The target is a putative DksA-type zinc finger protein from Pseudoalteromonas.

Target sequence: MLPMAARLNAFKDRLNHELIELQNLLLKQLTDSDTAIEQQLAVHLKSSSNENWVELLEHKVSPHFNELIAKLNRIEAALCQFDIGQFGYCADCEEIIELARLENDPTEQRCASCAKK

Starting minibinder: MTPEERLLEEAVERAEREIAAAPTPEAKREIAREHRRMLNKEYREKGLTYDSRKSIRAFARVVRARQ

In silico complex, binder last:
Amino acid sequence: MLPMAARLNAFKDRLNHELIELQNLLLKQLTDSDTAIEQQLAVHLKSSSNENWVELLEHKVSPHFNELIAKLNRIEAALCQFDIGQFGYCADCEEIIELARLENDPTEQRCASCAKK
Amino acid sequence: MTPEERLLEEAVERAEREIAAAPTPEAKREIAREHRRMLNKEYREKGLTYDSRKSIRAFARVVRARQ
Repeated sequence: MLPMAARLNAFKDRLNHELIELQNLLLKQLTDSDTAIEQQLAVHLKSSSNENWVELLEHKVSPHFNELIAKLNRIEAALCQFDIGQFGYCADCEEIIELARLENDPTEQRCASCAKK
Repeated sequence: MTPEERLLEEAVERAEREIAAAPTPEAKREIAREHRRMLNKEYREKGLTYDSRKSIRAFARVVRARQ
């Protein structure tokens, strides 16, 4: 069984890999879009940092991007949790999120109890 | 501005001032964590809810800016 610090690093590495893959997919779809606004967003995103893409994209793109943006939001927020020392803690009740939930989905924000609400 | 948004802005502003004075990255993270806990408690006491991902981002931005 991996030590806790190594386990946290593995979650962060997995999230970073997923972020890059999703960002590449979003850039491809925005670049291939028929709308000038979405094509211009692709250019802007290529020149910006890897953070806060959700804020740049929200409410500016076609609804068919909604699922990709929702996934991006989950990944970005999970990485932000590392920045504030809260990864692995429930966003609602501050208890530790069950390890099995995090292993299944490292973007999980809530423990099982709070997730049922 | 909604009450939830006002509370978040006030909490972030208070945290930002303490984070600016904190001597280490670990202290900055703990300050952000403590202020977010207090904000969540206030939401519960007032019967308010707010998108946790938005609040996490707001505090993370302040911590990142002070690195």

All structures and effects on binding described here are computed predictions, not laboratory measurements.

In the starting binder, our first incumbent, R29 rests against target D83 and I84, while R57 hydrogen-bonds to target N73 and forms a salt bridge with E76. Can I order R29H+R57Y without worrying about losing binding?

Prediction: No, binding likely drops sharply. H29 keeps its neighbours and Y57 hydrogen-bonds to target N73 and E76, but the salt bridge is gone, as is another between binder R64 and target E51. Losing positive charge beside these acids may be the cost.

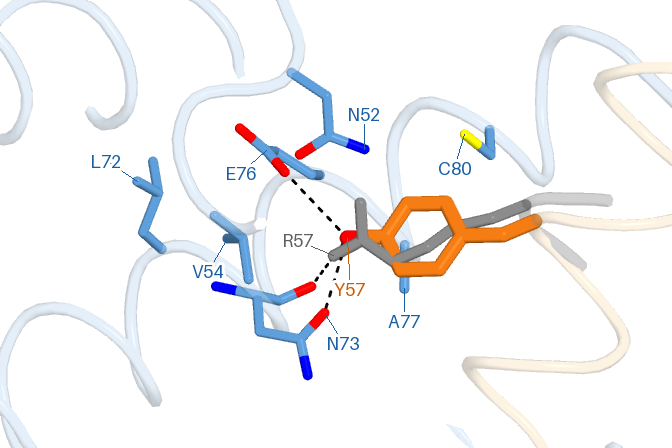
R57Y near target N73, E76 and C80, with the old side chain gray, the new one orange and target residues blue. Throughout, dashed lines are the polar contacts of just the one model drawn; some don't hold up in repeat predictions, and the text doesn't count them.

Binder R61 forms a salt bridge with target E55, and binder R64 with target E51 and D83. Does R61Q+R64Q reduce affinity for the target?

Prediction: Yes, affinity seems to decrease. Q61 has no lasting partner, and Q64 holds only target D83, through a hydrogen bond and packing. Neutral glutamine probably cannot replace the attraction between opposite charges.

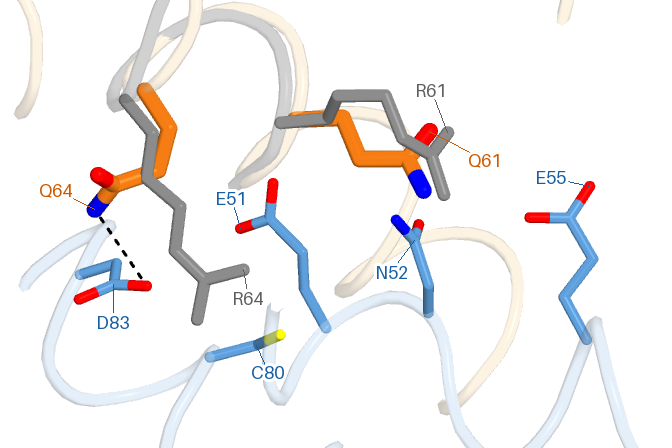
R61Q+R64Q with target E51, E55 and D83.

Binder R57 engages target N73 and E76, F59 grazes target I84, and A60 sits against target C80. If R57H+F59M+A60Y were made, would binding suffer?

Prediction: Yes, binding would suffer badly. The mutant cannot be placed reliably on the target, so its contacts are unknown. Histidine may lack the reach and charge of arginine, and tyrosine may crowd the space alanine fits.

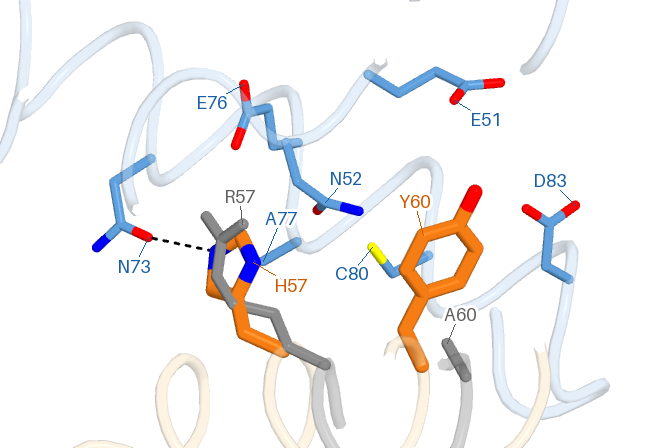
R57H+A60Y with target N73, E76, C80 and D83.

Binder R44 bonds to the backbone of target D92 and pairs with E94, while R57 and A60 face the target helix bearing N73, E76 and C80. Can R44K+R57Y+A60L be regarded as beneficial?

Prediction: No, it is highly detrimental. No dependable complex emerges. Like the previous mutant, this one removes R57 and enlarges A60, which suggests a shared cause without telling us which change matters.

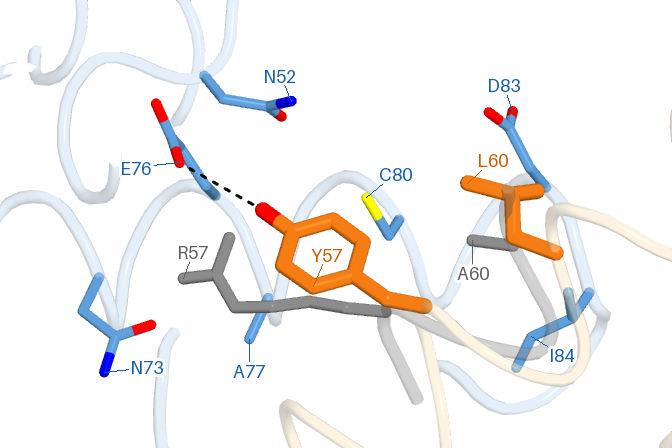
R57Y+A60L with target N73, E76, C80 and I84.

Binder L39 in helix 2 and R66 in helix 3 have no regular contact with the target. Should I expect L39P+R66E to boost binding?

Prediction: No, expect a decline. Neither new residue engages the target, and the shifts elsewhere offer no clear explanation. Proline may disturb its helix, and glutamate makes the binder less positive toward an acidic site.

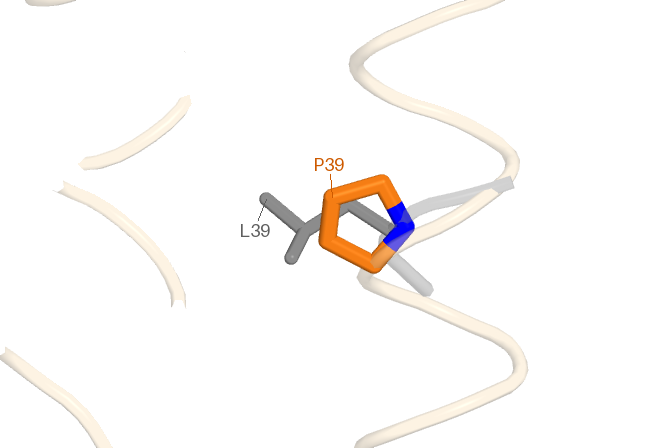
L39P, with no target residue near enough to draw.

Binder K41 in helix 2 and Y50 in the following loop also lack regular target contacts. Can I order K41R+Y50R without fear of losing binding?

Prediction: Yes, binding should improve, and this mutant becomes the incumbent. R50 forms a salt bridge with target D92, while R41 finds no partner. Binder R33 also gains contact with target I84, and binder R37 a salt bridge with target E94. The loop's new charge pair is a plausible reason, though neither change is tested alone.

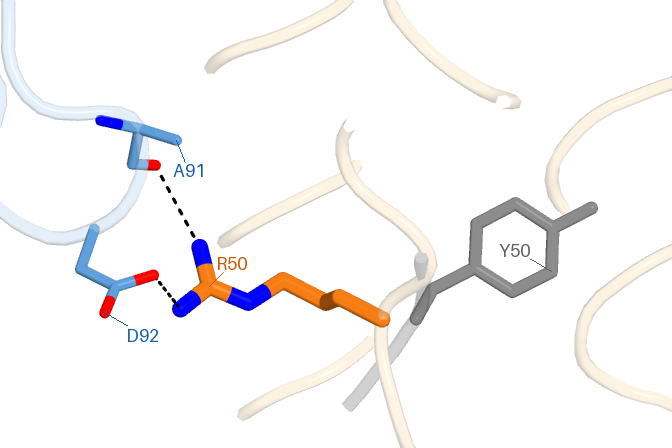
Y50R beside target A91 and D92.

In this incumbent, neither R44 in helix 2 nor K54 in helix 3 touches the target consistently. Does R44K+K54R reduce the binder's affinity?

Prediction: No, affinity seems steady, and the incumbent stays. K44 remains unengaged, while R54 pairs with target E58. Both changes preserve charge, and an extra salt bridge may barely repay the cost of displacing water.

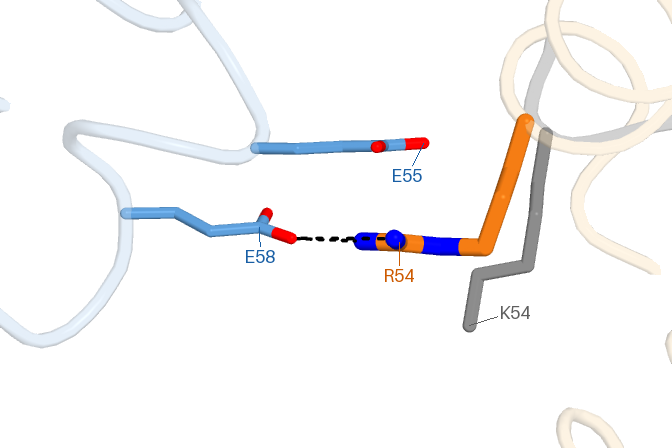
K54R with target E55 and E58.

Binder R37 pairs with target E94, while N40 and F59 only brush target A91 and I84, respectively. If R37S+N40V+F59I were made, would binding suffer?

Prediction: Yes, it would suffer severely. There is no trustworthy arrangement to inspect. Serine gives up a charge pair, and valine and isoleucine branch close to the backbone, which may suit these helices poorly.

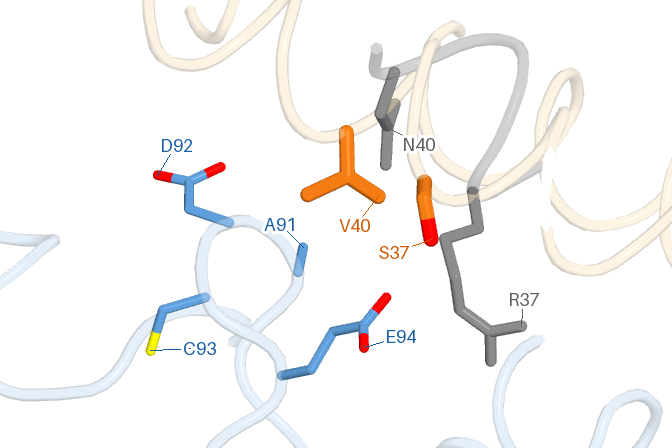
R37S+N40V with target A91, D92 and E94.

Binder R57 now bonds to target N73 and leans on C80, and binder R64 bridges target E51 and D83. Can R57E+R64N be regarded as good for engaging the target?

Prediction: No, it is very harmful. The mutant finds no convincing placement. Glutamate would put negative charge near target E76, and asparagine cannot form salt bridges, so poorly matched charge is a likely cause.

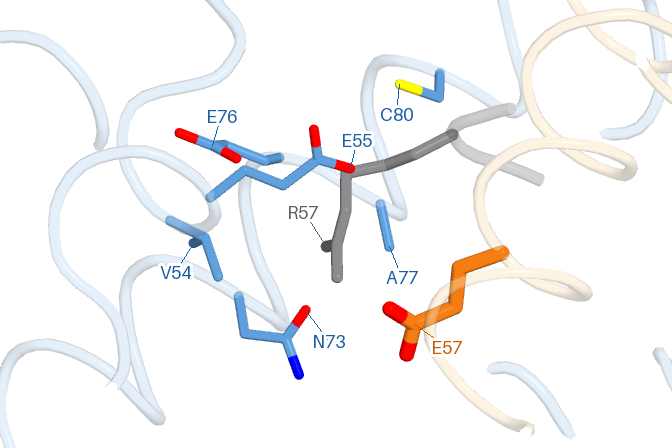
R57E, laid onto the earlier design's pose, with target E55, N73 and E76.

Consider again binder R37, paired with target E94, and binder R57, against target N73 and C80. Should I expect a boost from R37H+R57S?

Prediction: No, expect a steep decline. H37 hydrogen-bonds to target E94 without a salt bridge, and S57 loses target N73 and scarcely reaches C80. Every mutant replacing R57 so far fares much worse, which points to a need for arginine, although other changes always accompany its loss.

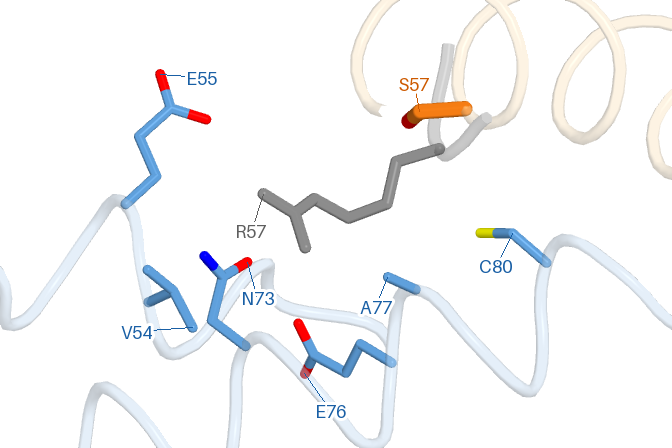
R57S with target N73, E76 and C80.

Binder R29 lies against target D83 and I84, R36 hydrogen-bonds to target Q86, and R64 pairs with target E51 and D83. Can I order R29M+R36Y+R64K without risking binding?

Prediction: Yes, binding should improve, and all three changes join the incumbent. M29 and Y36 both nestle against target I84, Y36 also meets target Q86, and K64 preserves the salt bridges. Binder R41 now pairs with target E94 in place of binder R37. Better hydrophobic cover for target I84 may explain the gain, but the credit belongs to the set.

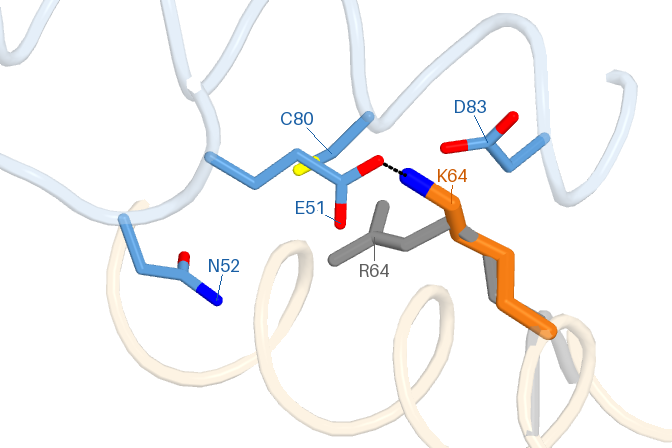
R64K with target E51 and D83.

Binder M29 covers target I84, R41 pairs with target E94, and S52 in the loop hydrogen-bonds to target Q109. Does M29R+R41K+S52E reduce affinity?

Prediction: Yes, affinity appears to fall. R29 still touches target I84, but K41 loses its partner. Binder E52 pairs with target R110 yet sits near the like-charged target D92, and binder R50 loses hydrogen bonds. A disturbed loop may be part of the penalty.

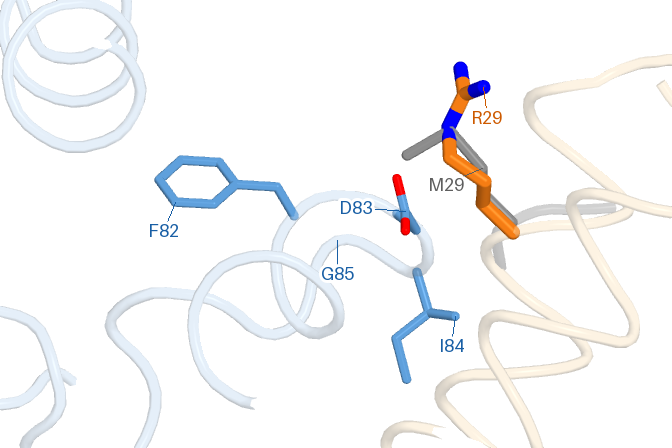
M29R with target D83, I84 and G85.

Binder R41 and S52 hold target E94 and Q109, and F59 in helix 3 now rests on target I84. If R41K+S52E+F59P were made, would binding suffer?

Prediction: Yes, it would suffer greatly. K41 disengages, E52 and P59 hardly reach the old partners, and binder R50 again loses hydrogen bonds. The fall exceeds that of the previous mutant, plausibly because proline distorts helix 3, though the two also differ at position 29.

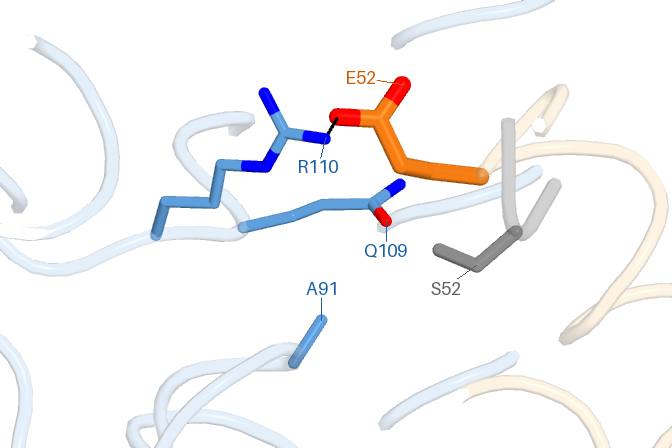
S52E with target A91, Q109 and R110.

Binder R44 bonds to the backbone of target D92. Binder R50 pairs with that same aspartate and hydrogen-bonds to target R110, C114 and K117. Can R44Y+R50D be regarded as beneficial?

Prediction: No, it is strongly detrimental. Neither new residue keeps a stable contact. Aspartate is probably too short for arginine's network and may be repelled by target D92.

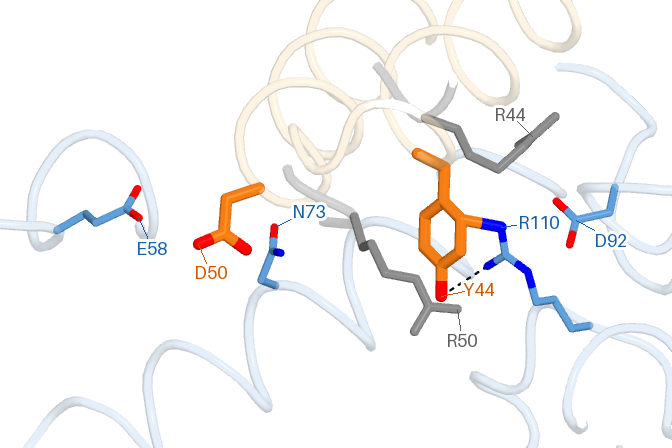
R44Y+R50D, with the old binder laid onto the new pose, near target E58, N73, D92 and R110.

Binder N40 hydrogen-bonds to the backbone of target A91, and binder K64 bridges target E51 and D83. Should I expect N40S+K64R to boost binding?

Prediction: No, expect it to weaken. S40 and R64 keep those interactions, so the local contacts do not explain the result. Hydrogen bonds lost from binder R33 and R50 may reflect a subtle shift in fit.

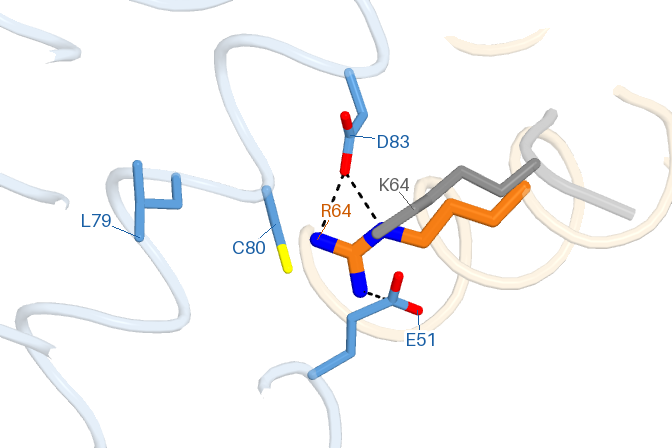
K64R with target E51, C80 and D83.

Binder R41 pairs with target E94, and binder R50 spans target D92, R110, C114 and K117. Can I order R41K+R50F without worrying about binding?

Prediction: No, binding likely drops. Both positions lose their hold. Phenylalanine has neither arginine's charge nor its side-chain hydrogen bond donors, and since tyrosine and aspartate also fail to engage from position 50, a long positive side chain seems preferred.

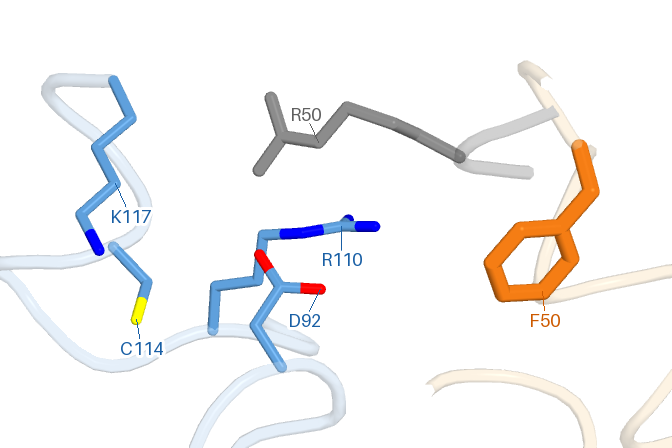
R50F with target D92, R110, C114 and K117.

The best design overall carries K41R+Y50R and R29M+R36Y+K41R's later companion R64K, that is, R29M+R36Y+K41R+Y50R+R64K. It is predicted to bind far better than the start, with a confidently modelled interface.

Final sequence: MTPEERLLEEAVERAEREIAAAPTPEAKMEIAREHYRMLNREYREKGLTRDSRKSIRAFARVVKARQ

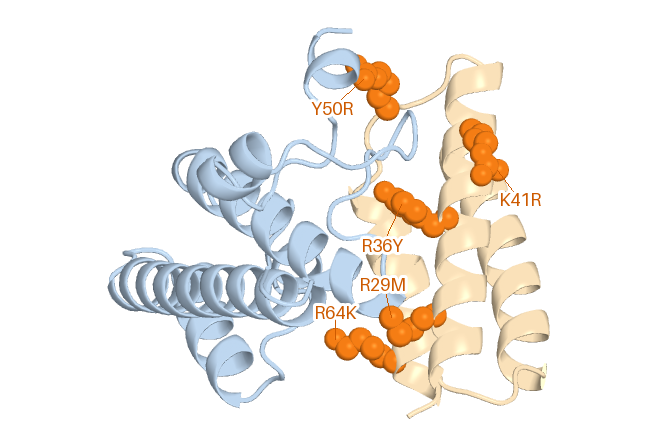
The final complex, with the target pale blue, the binder pale orange and side chains that differ from the start as orange spheres.

What, then, does this target want? The predictions favor positive side chains facing its acids: binder R41 at target E94, R50 at target D92, R57 at target E76 and N73, R61 at target E55, and K64 at target E51 and D83. They also favor hydrophobic cover for target I84, supplied by binder M29, A32, Y36, I56 and F59, along with a small A60 against target C80 and a neutral, polar S52 at target Q109.

Because the changes all come in groups, the cautions for single positions are inferences. The predictions argue against replacing binder R50 or R57, neutralizing 61 and 64, putting acids at 50, 52 or 57, adding bulk at 60, or placing proline within the helices.